Student: This site poses a problem of contrasts: greasy and aromatic patches sit among acidic and basic side chains, so a binder has to cover the first without leaving the second unpaired. The target is a Sel1 repeat family protein from Caballeronia sordidicola, and the binder is a nanobody. Both chains are numbered sequentially from their first residue.
Target sequence: MQIGIDKHPALRVTYALSLFAGTGGDSDSELANRILIDVLKDENAQDKLKGLSAAALGDSARLGRGEALDVELAKARYEMAFGFGHREAAQTLALYWENRWGCTASGDSVPNRAIAQKWYKRCGENNQKILQTASPIAS
Starting binder: DVQLQESGGGLVQAGGSLRLSCAASGSILSFQTNGWWRQAPGKEREFVARINRFGDIDLADSVKGRFTISIDSAENTLALQMNRLKPEDTAVYYCFAILYGRYWGQGTQVTVSS

The two are predicted to dock like this:
């Protein structure tokens, strides 16, 4: 089942997602996370696949799946997914910043409605434009 | 293998200012998120400030209006300008960066005397 997967980003993503659903527990989830990180690093992978990978990795950090729970890492990974055109990540981030997902279940995240409103607005924006222009430079 | 190193900590009297810097081994602009946390003696580490690639800035309520986070692309550093310092701001300050995983610096001590 491994032959050809290394050369096909879509098959790598599919395999990683199946590992989360399997019975292997933390070791399978750790492997899935590594595969998805490799997809993010693969310059030949399509943006759609990178977006899915970043979103799944966001879930892993949010839930402590195959890695330690990390709220800041989860938010950054969903932002990355949005940057790759995964528009669902904007709604995820808006709900997350309203403390409707992670704070009550798993962590110490502090709600910020101003940031949530930014992500709700971005649900209606062109994701490609945001990726191309959103480089925070201040000095 | 991202490496982060803080500088600019020290002793300052209440009401004073300090500017912390965080140098990165790679380009600071390549990270999805850059930020600062702090840990006071006997307390849990707490969030201070972050800036992401979209230009979104988030500050802890306790530092809003007093602290400013910025990136100096010419020096390849993340900065935290801390004004109107209070004794409650005494802590070890850690910079962090996120690309594929989270990376921490070693920390720099800030001590604010009353």
Where does the starting design make contact?

Tutor: Mostly through its second and third binding loops, CDR2 and CDR3. In CDR2, binder Arg50 forms a salt bridge with target Glu72, Asn52 hydrogen-bonds to Glu79, and Phe54 covers Phe82 and Gly83. In CDR3, Ile98 lies against Leu73 and Ala76, Tyr100 covers Ile37 and Leu40, and Arg102 pairs with Asp70. All of this is computed, not measured: the structures come from a prediction model, and each swap is judged by comparing how that model rates the interfaces.

Student: The first variant joins Asp56→Leu + Asp58→Gly, both in CDR2. In the starting model, Asp56 has no steady target contact, while Asp58 rests on target Trp97. What happens?

Tutor: The pair is predicted to be damaging, so the starting design remains the best design so far. The model no longer places the binder with confidence, which leaves no new contacts to read. One likely factor is that glycine has no side chain to rest on Trp97, but the two swaps can't be separated.

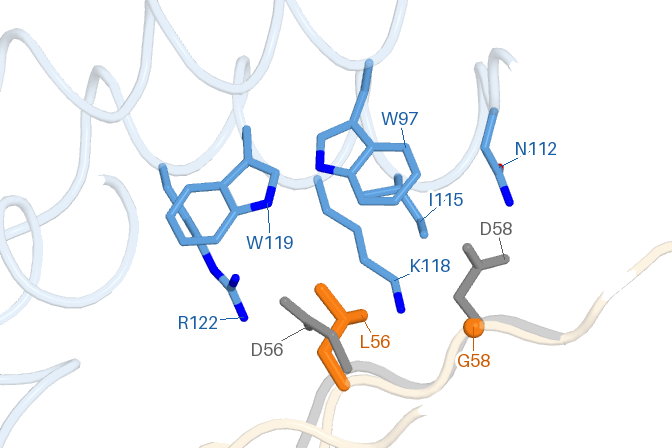
Asp56→Leu and Asp58→Gly, old side chains gray and new ones orange, laid onto the earlier design's pose, with target residues Trp97, Asn112, Ile115, Lys118, Trp119 and Arg122 in blue. Dashes in these pictures mark polar contacts in a single prediction; the text follows the consensus of the predictions, so the two can differ.

Student: Next is Asp58→Asn + Arg102→Lys. Asp58 still touches Trp97, and Arg102 in CDR3 has its salt bridge with target Asp70 and also lies against Glu72. Does milder chemistry matter here?

Tutor: This variant comes out ahead in the prediction and becomes the best design so far, carrying Asn58 and Lys102 forward. Asn58 still rests on Trp97, and Lys102 keeps the salt bridge with Asp70 but not the contact with Glu72. Those contacts don't explain the gain, and nothing shows which swap brings it.

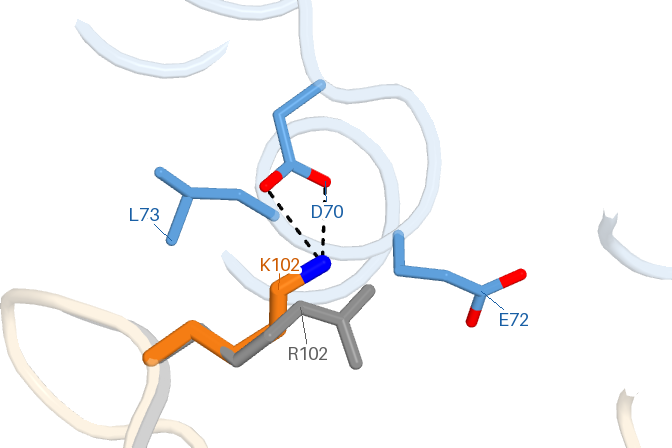
Arg102→Lys, with target residues Asp70, Glu72 and Leu73.

Student: Now a single swap in CDR1, Ser30→Gly. Ser30 has no steady contact with the target. Is it free to change?

Tutor: It is predicted to be tolerated, with essentially no change, and the best design so far stands. Gly30 makes no steady contact either, so the small side chain was probably contributing little to the interface.

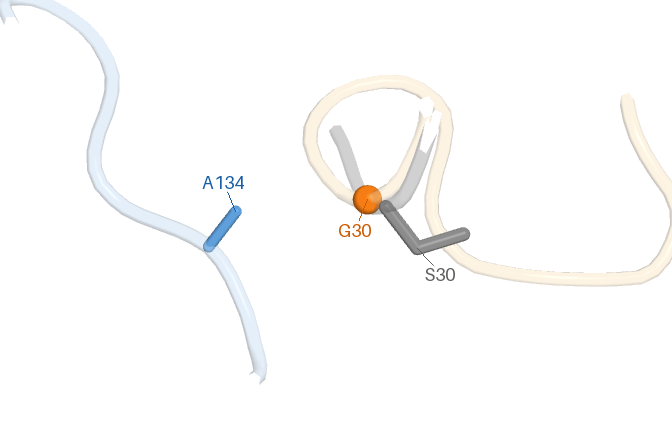
Ser30→Gly, with target residue Ala134.

Student: Gln32→Ala + Asn52→Leu changes two polar residues. Gln32, in CDR1, lies against target Ala76, Glu79 and Met80. Asn52, in CDR2, hydrogen-bonds to Glu79. Could greasier side chains do their jobs?

Tutor: The modelled interaction gets much weaker, and the best design so far is unchanged. The binder again has no reliable placement. Neither alanine nor leucine has a side chain that can hydrogen-bond to Glu79, which probably hurts, though the share of each swap is unknown.

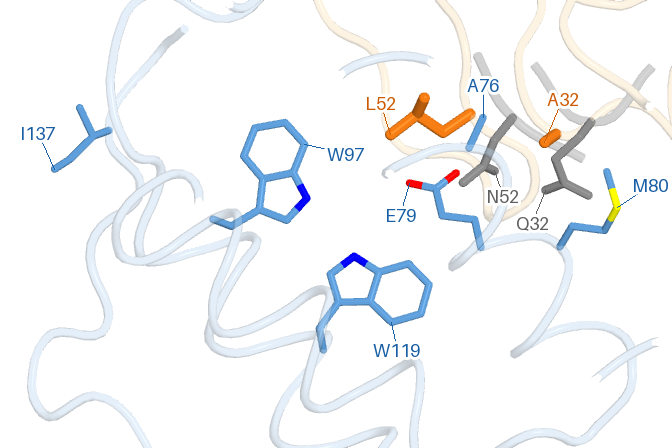
Gln32→Ala and Asn52→Leu, with target residues Ala76, Glu79, Met80, Trp97, Trp119 and Ile137.

Student: Phe54→Tyr + Gly101→Trp adds a hydroxyl in CDR2 and a large ring in CDR3. Phe54 covers target Glu79, Phe82, Gly83 and Trp119; Gly101 only grazes Leu73.

Tutor: Together they are predicted to be harmless, neither gaining nor losing, so they aren't carried forward. Tyr54 hydrogen-bonds to the backbone of Glu79 and Gly83 and lies against Phe82, Trp119 and Arg122, while Trp101 reaches Ile37. Tyrosine keeps the aromatic ring, which may be why position 54 accepts it. Why the added contacts bring no gain isn't clear from the model.

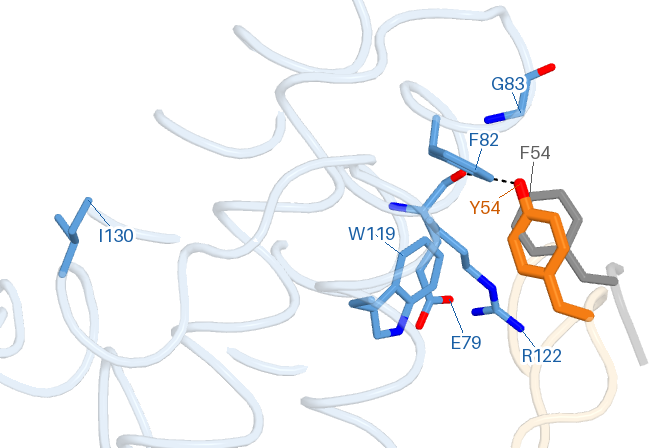
Phe54→Tyr, with target residues Glu79, Phe82, Gly83, Trp119, Arg122 and Ile130.

Student: Gln32 comes up again in Gln32→Arg + Arg53→Met. Gln32 still touches Ala76, Glu79 and Met80, and Arg53 in CDR2 has no steady contact. Might an arginine like being near Glu79?

Tutor: The variant falls far behind in the prediction, and the best design so far stays put. No trustworthy pose comes out, so any attraction to Glu79 can't be seen. Arginine is longer than glutamine and charged, so it may fit poorly beside Ala76 and Met80. Arg53→Met could also play a part.

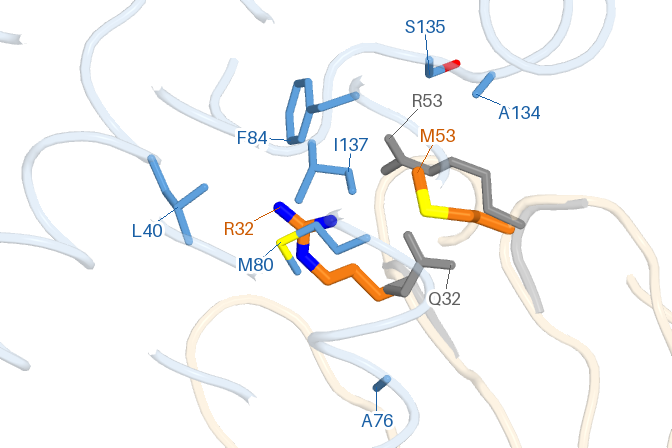
Gln32→Arg and Arg53→Met, laid onto the earlier design's pose, with target residues Leu40, Ala76, Met80, Phe84, Ala134, Ser135 and Ile137.

Student: Then Gly101→Tyr on its own. Gly101 still just grazes Leu73. What does this ring do?

Tutor: It is predicted to be advantageous, and here the credit is clear because nothing else changes. Tyr101 joins the best design so far. It lies against target Ile37, and around it binder Trp37 gains a hydrogen bond to Glu72, Phe96 a contact with Glu72, and Lys102 a salt bridge with Glu72. Trp101 also reached Ile37 without a gain, though alongside another swap, so the new contacts around Glu72 may matter as much as the ring itself.

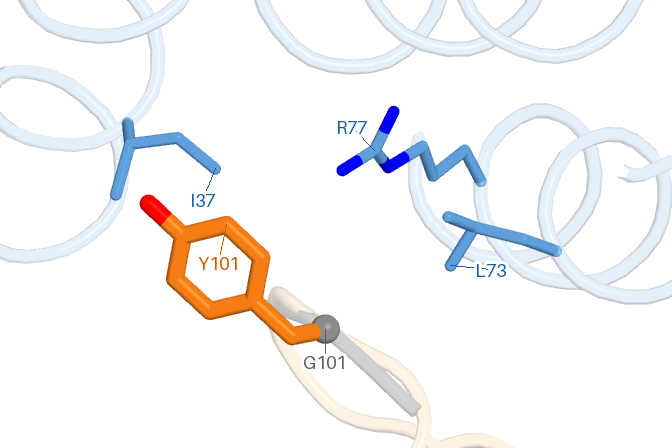
Gly101→Tyr, with target residues Ile37, Leu73 and Arg77.

Student: Phe54→Glu + Tyr100→Lys puts charges where rings were. Phe54 now covers Glu79, Phe82, Trp119 and Ile130. Tyr100 lies against Ile37, Leu40 and Lys41, and its backbone hydrogen-bonds to Arg77.

Tutor: This is predicted to be very harmful, and the best design so far holds. The model can't settle on a pose. Both charges look misplaced: Glu54 would sit near acidic Glu79 and greasy Phe82, and Lys100 near Lys41. Which does more harm is unknown.

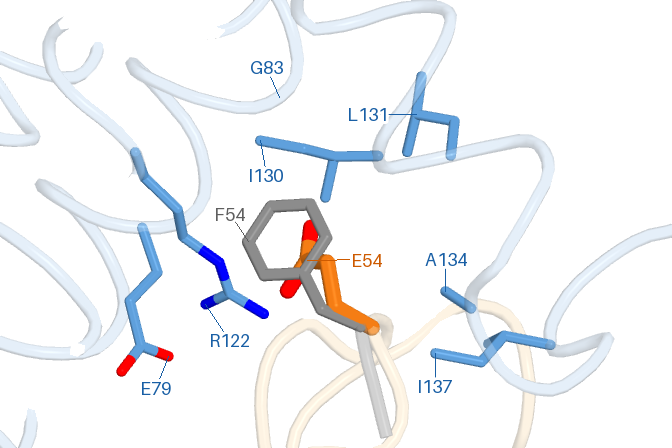
Phe54→Glu, laid onto the earlier design's pose, with target residues Glu79, Gly83, Arg122, Ile130, Leu131, Ala134 and Ile137.

Student: A gentler change at the same position: Phe54→Leu + Ile98→His. Phe54's contacts are as before, and Ile98 in CDR3 lies against Glu72, Leu73 and Ala76.

Tutor: The pair comes out far behind, so neither swap is kept. The whole pose shifts. Leu54 still touches Phe82 and Trp119 but not Glu79 or Ile130; His98 keeps Glu72 and Ala76 but not Leu73. The contacts that Trp37, Phe96 and Lys102 made with Glu72 vanish too. Leucine lacks the ring and histidine is more polar than isoleucine, so either could contribute.

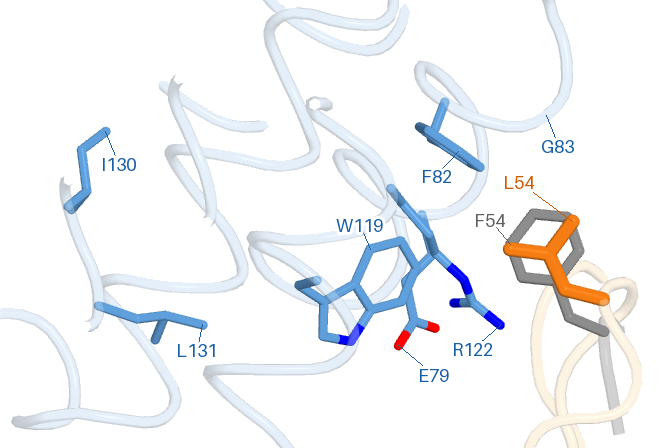
Phe54→Leu, with target residues Glu79, Phe82, Gly83, Trp119, Arg122, Ile130 and Leu131.

Student: Phe54→Tyr returns, now with Phe96→Leu. Phe54's contacts haven't changed, and Phe96 in CDR3 lies against Glu72.

Tutor: The change is predicted to be tolerated, with no real difference, and the best design so far remains. Tyr54 again hydrogen-bonds to the backbone of Glu79 and Gly83, while Leu96 has no steady contact. Arg50 gains a salt bridge with Glu79, but Trp37 trades its hydrogen bond to Glu72 for one to the backbone of Gly107. Gains and losses may simply cancel.

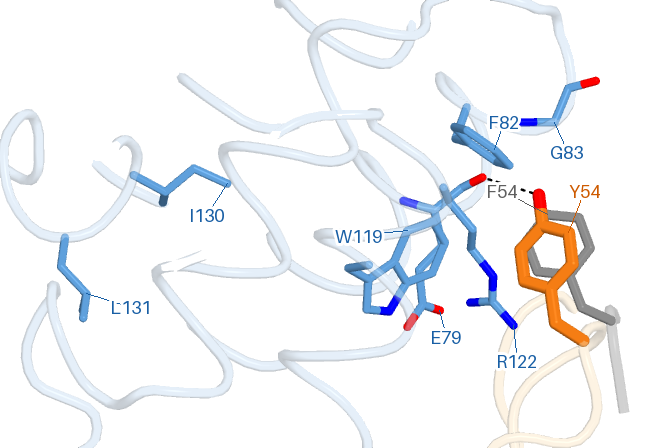
Phe54→Tyr, with target residues Glu79, Phe82, Gly83, Trp119, Arg122, Ile130 and Leu131.

Student: What about Asn34→Met in CDR1, where asparagine has no steady target contact?

Tutor: The prediction barely moves: the swap is harmless, and the best design so far is kept. Met34 finds no steady contact, and Arg53 loses one with Ile137. A side chain that doesn't meet the target probably has little say in the interface.

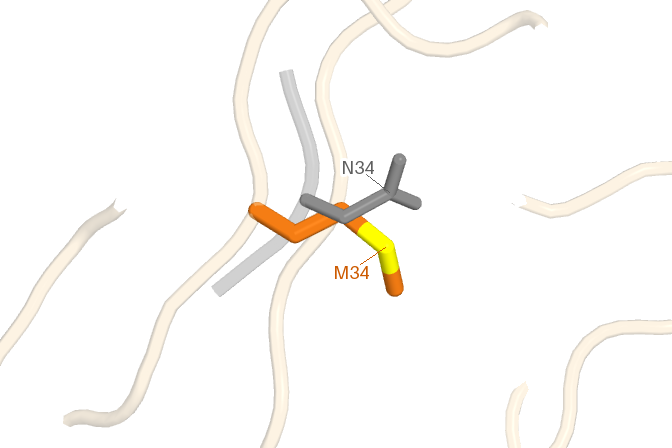
Asn34→Met, with no target residue close enough to be drawn.

Student: Next, Thr33→Ala + Phe96→Leu. Thr33, in CDR1, just brushes Ala76 and Glu79, and Phe96 still lies against Glu72.

Tutor: The modelled interaction gets stronger, and Ala33 and Leu96 enter the best design so far. Ala33 brushes the same two residues, and Leu96 has no steady contact. Elsewhere, Arg50 gains a salt bridge with Glu79 but loses one with Asp108, and Lys102 now lies against Asp70 and Leu73. The extra pairing with Glu79 may help, but it also appeared beside Tyr54 without a gain, so the cause stays open, as does the split between the swaps.

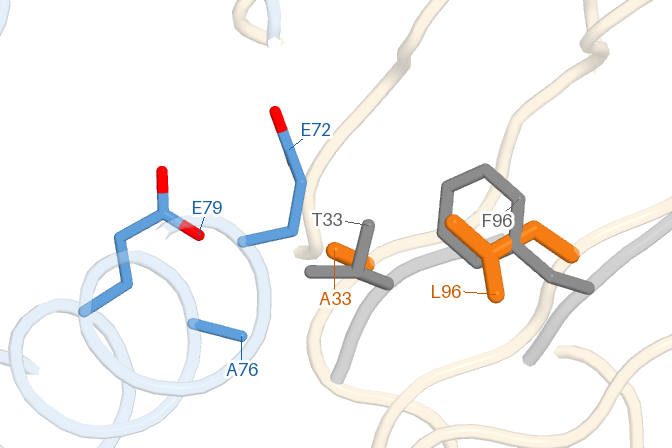
Thr33→Ala and Phe96→Leu, with target residues Glu72, Ala76 and Glu79.

Student: Arg53→Lys keeps the positive charge in CDR2. Arg53 has no steady contact at this point.

Tutor: It is predicted to be harmless, level with the best design so far, which stays. Lys53 has no steady contact either. With charge conserved and no partner on the target, little changes.

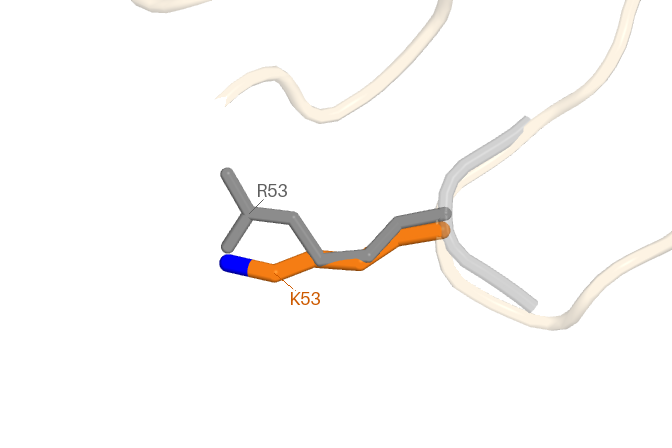
Arg53→Lys, with no target residue close enough to be drawn.

Student: Asp56→Tyr + Tyr100→Lys touches two busier places. In the current model Asp56 forms salt bridges with target Lys118 and Arg122, and Tyr100 keeps Ile37, Leu40, Lys41 and its backbone hydrogen bond to Arg77.

Tutor: The pair is predicted to be severely damaging, and the best design so far survives. No dependable pose is left. Tyrosine can't supply the negative charge that pairs with Lys118 and Arg122, and Lys100 again puts a positive charge near Lys41. Either may be to blame.

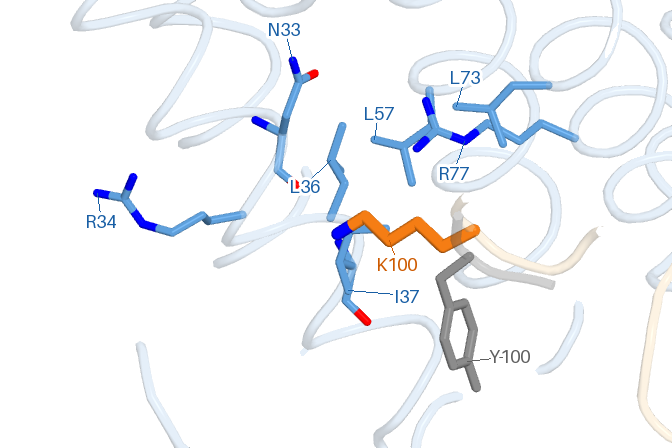
Tyr100→Lys, laid onto the earlier design's pose, with target residues Asn33, Arg34, Leu36, Ile37, Leu57, Leu73 and Arg77.

Student: Ser30→Lys places a long, charged side chain in CDR1, where serine touches nothing steadily. Can it reach a partner?

Tutor: Not in the model. The swap is predicted to be tolerated, with no clear change, and isn't carried forward. Lys30 has no steady contact, so its charge probably finds nothing to pair with.

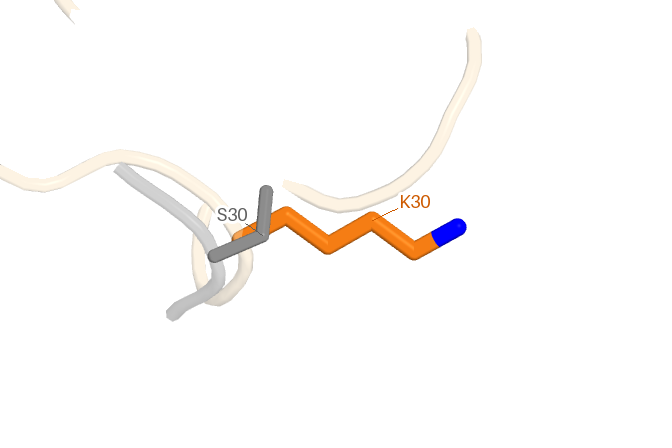
Ser30→Lys, with no target residue close enough to be drawn.

Student: And Ser30→Lys + Asn34→Met together? Neither original residue has a steady contact.

Tutor: The combination comes out level in the prediction, so the best design so far keeps Ser30 and Asn34. Lys30 still touches nothing steadily, Met34 grazes Ile137, and Ile98 gains contact with Leu73. Such small additions seem too slight to count.

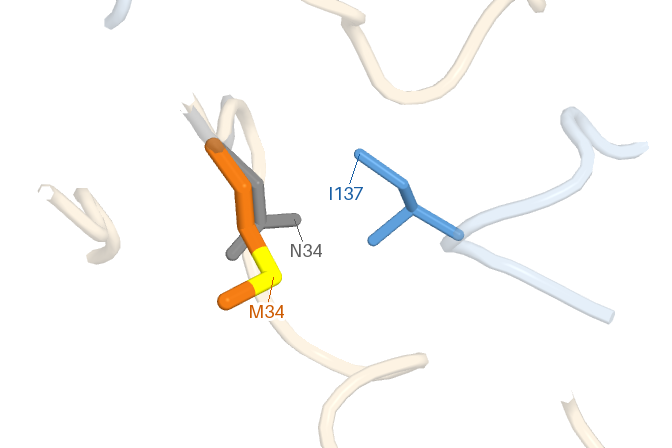
Asn34→Met, with target residue Ile137.

Student: That was the last variant. Which design is best overall?

Tutor: The one carrying Thr33→Ala, Asp58→Asn, Phe96→Leu, Gly101→Tyr and Arg102→Lys. It is predicted to be far ahead of the start, with a confident modelled interface; whether it really binds is unknown.
Final binder: DVQLQESGGGLVQAGGSLRLSCAASGSILSFQANGWWRQAPGKEREFVARINRFGDINLADSVKGRFTISIDSAENTLALQMNRLKPEDTAVYYCLAILYYKYWGQGTQVTVSS

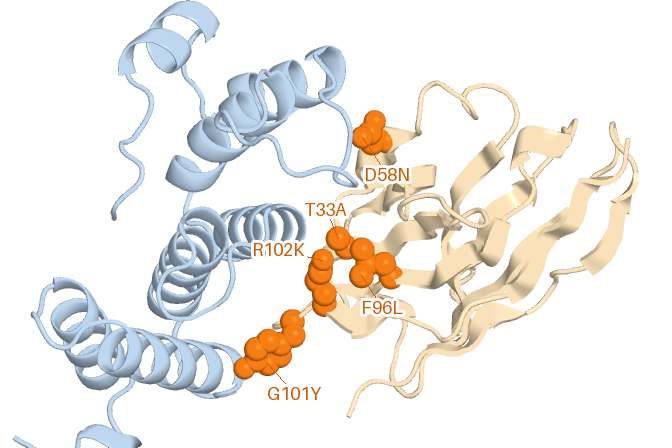
The whole final complex, target pale blue and binder pale orange, with the side chains that differ from the start as orange spheres.

Student: So what does this target want from a binder?

Tutor: The predictions favor aromatic rings over its greasy patches. At position 54, Phe and Tyr both hold up, while Leu and Glu appear only in variants that fail badly. Tyr100 covers Ile37 and Leu40, and both variants with Lys there collapse. Tyr101 adds to that patch and is the one gain pinned to a single swap. Ile98 suits Ala76, though its only test, His, came with another change.

They also favor matched polar partners: Arg50 for Glu72 and Glu79, Lys102 for Asp70, Asp56 for Lys118 and Arg122, and Asn52 for Glu79. Gln32 seems particular, since variants with Ala or Arg there both fail, each with a second swap. At 58, Asn sits in a winning pair and in the final model bonds to Asn112 and the backbone of Val110; Gly sits in a losing one.

Avoid charges in place of the rings at 54 and 100, and avoid stripping the polar groups at 32, 52 and 56. Positions 30 and 34 offer little to gain from the swaps tried, and 53 accepts Lys without benefit.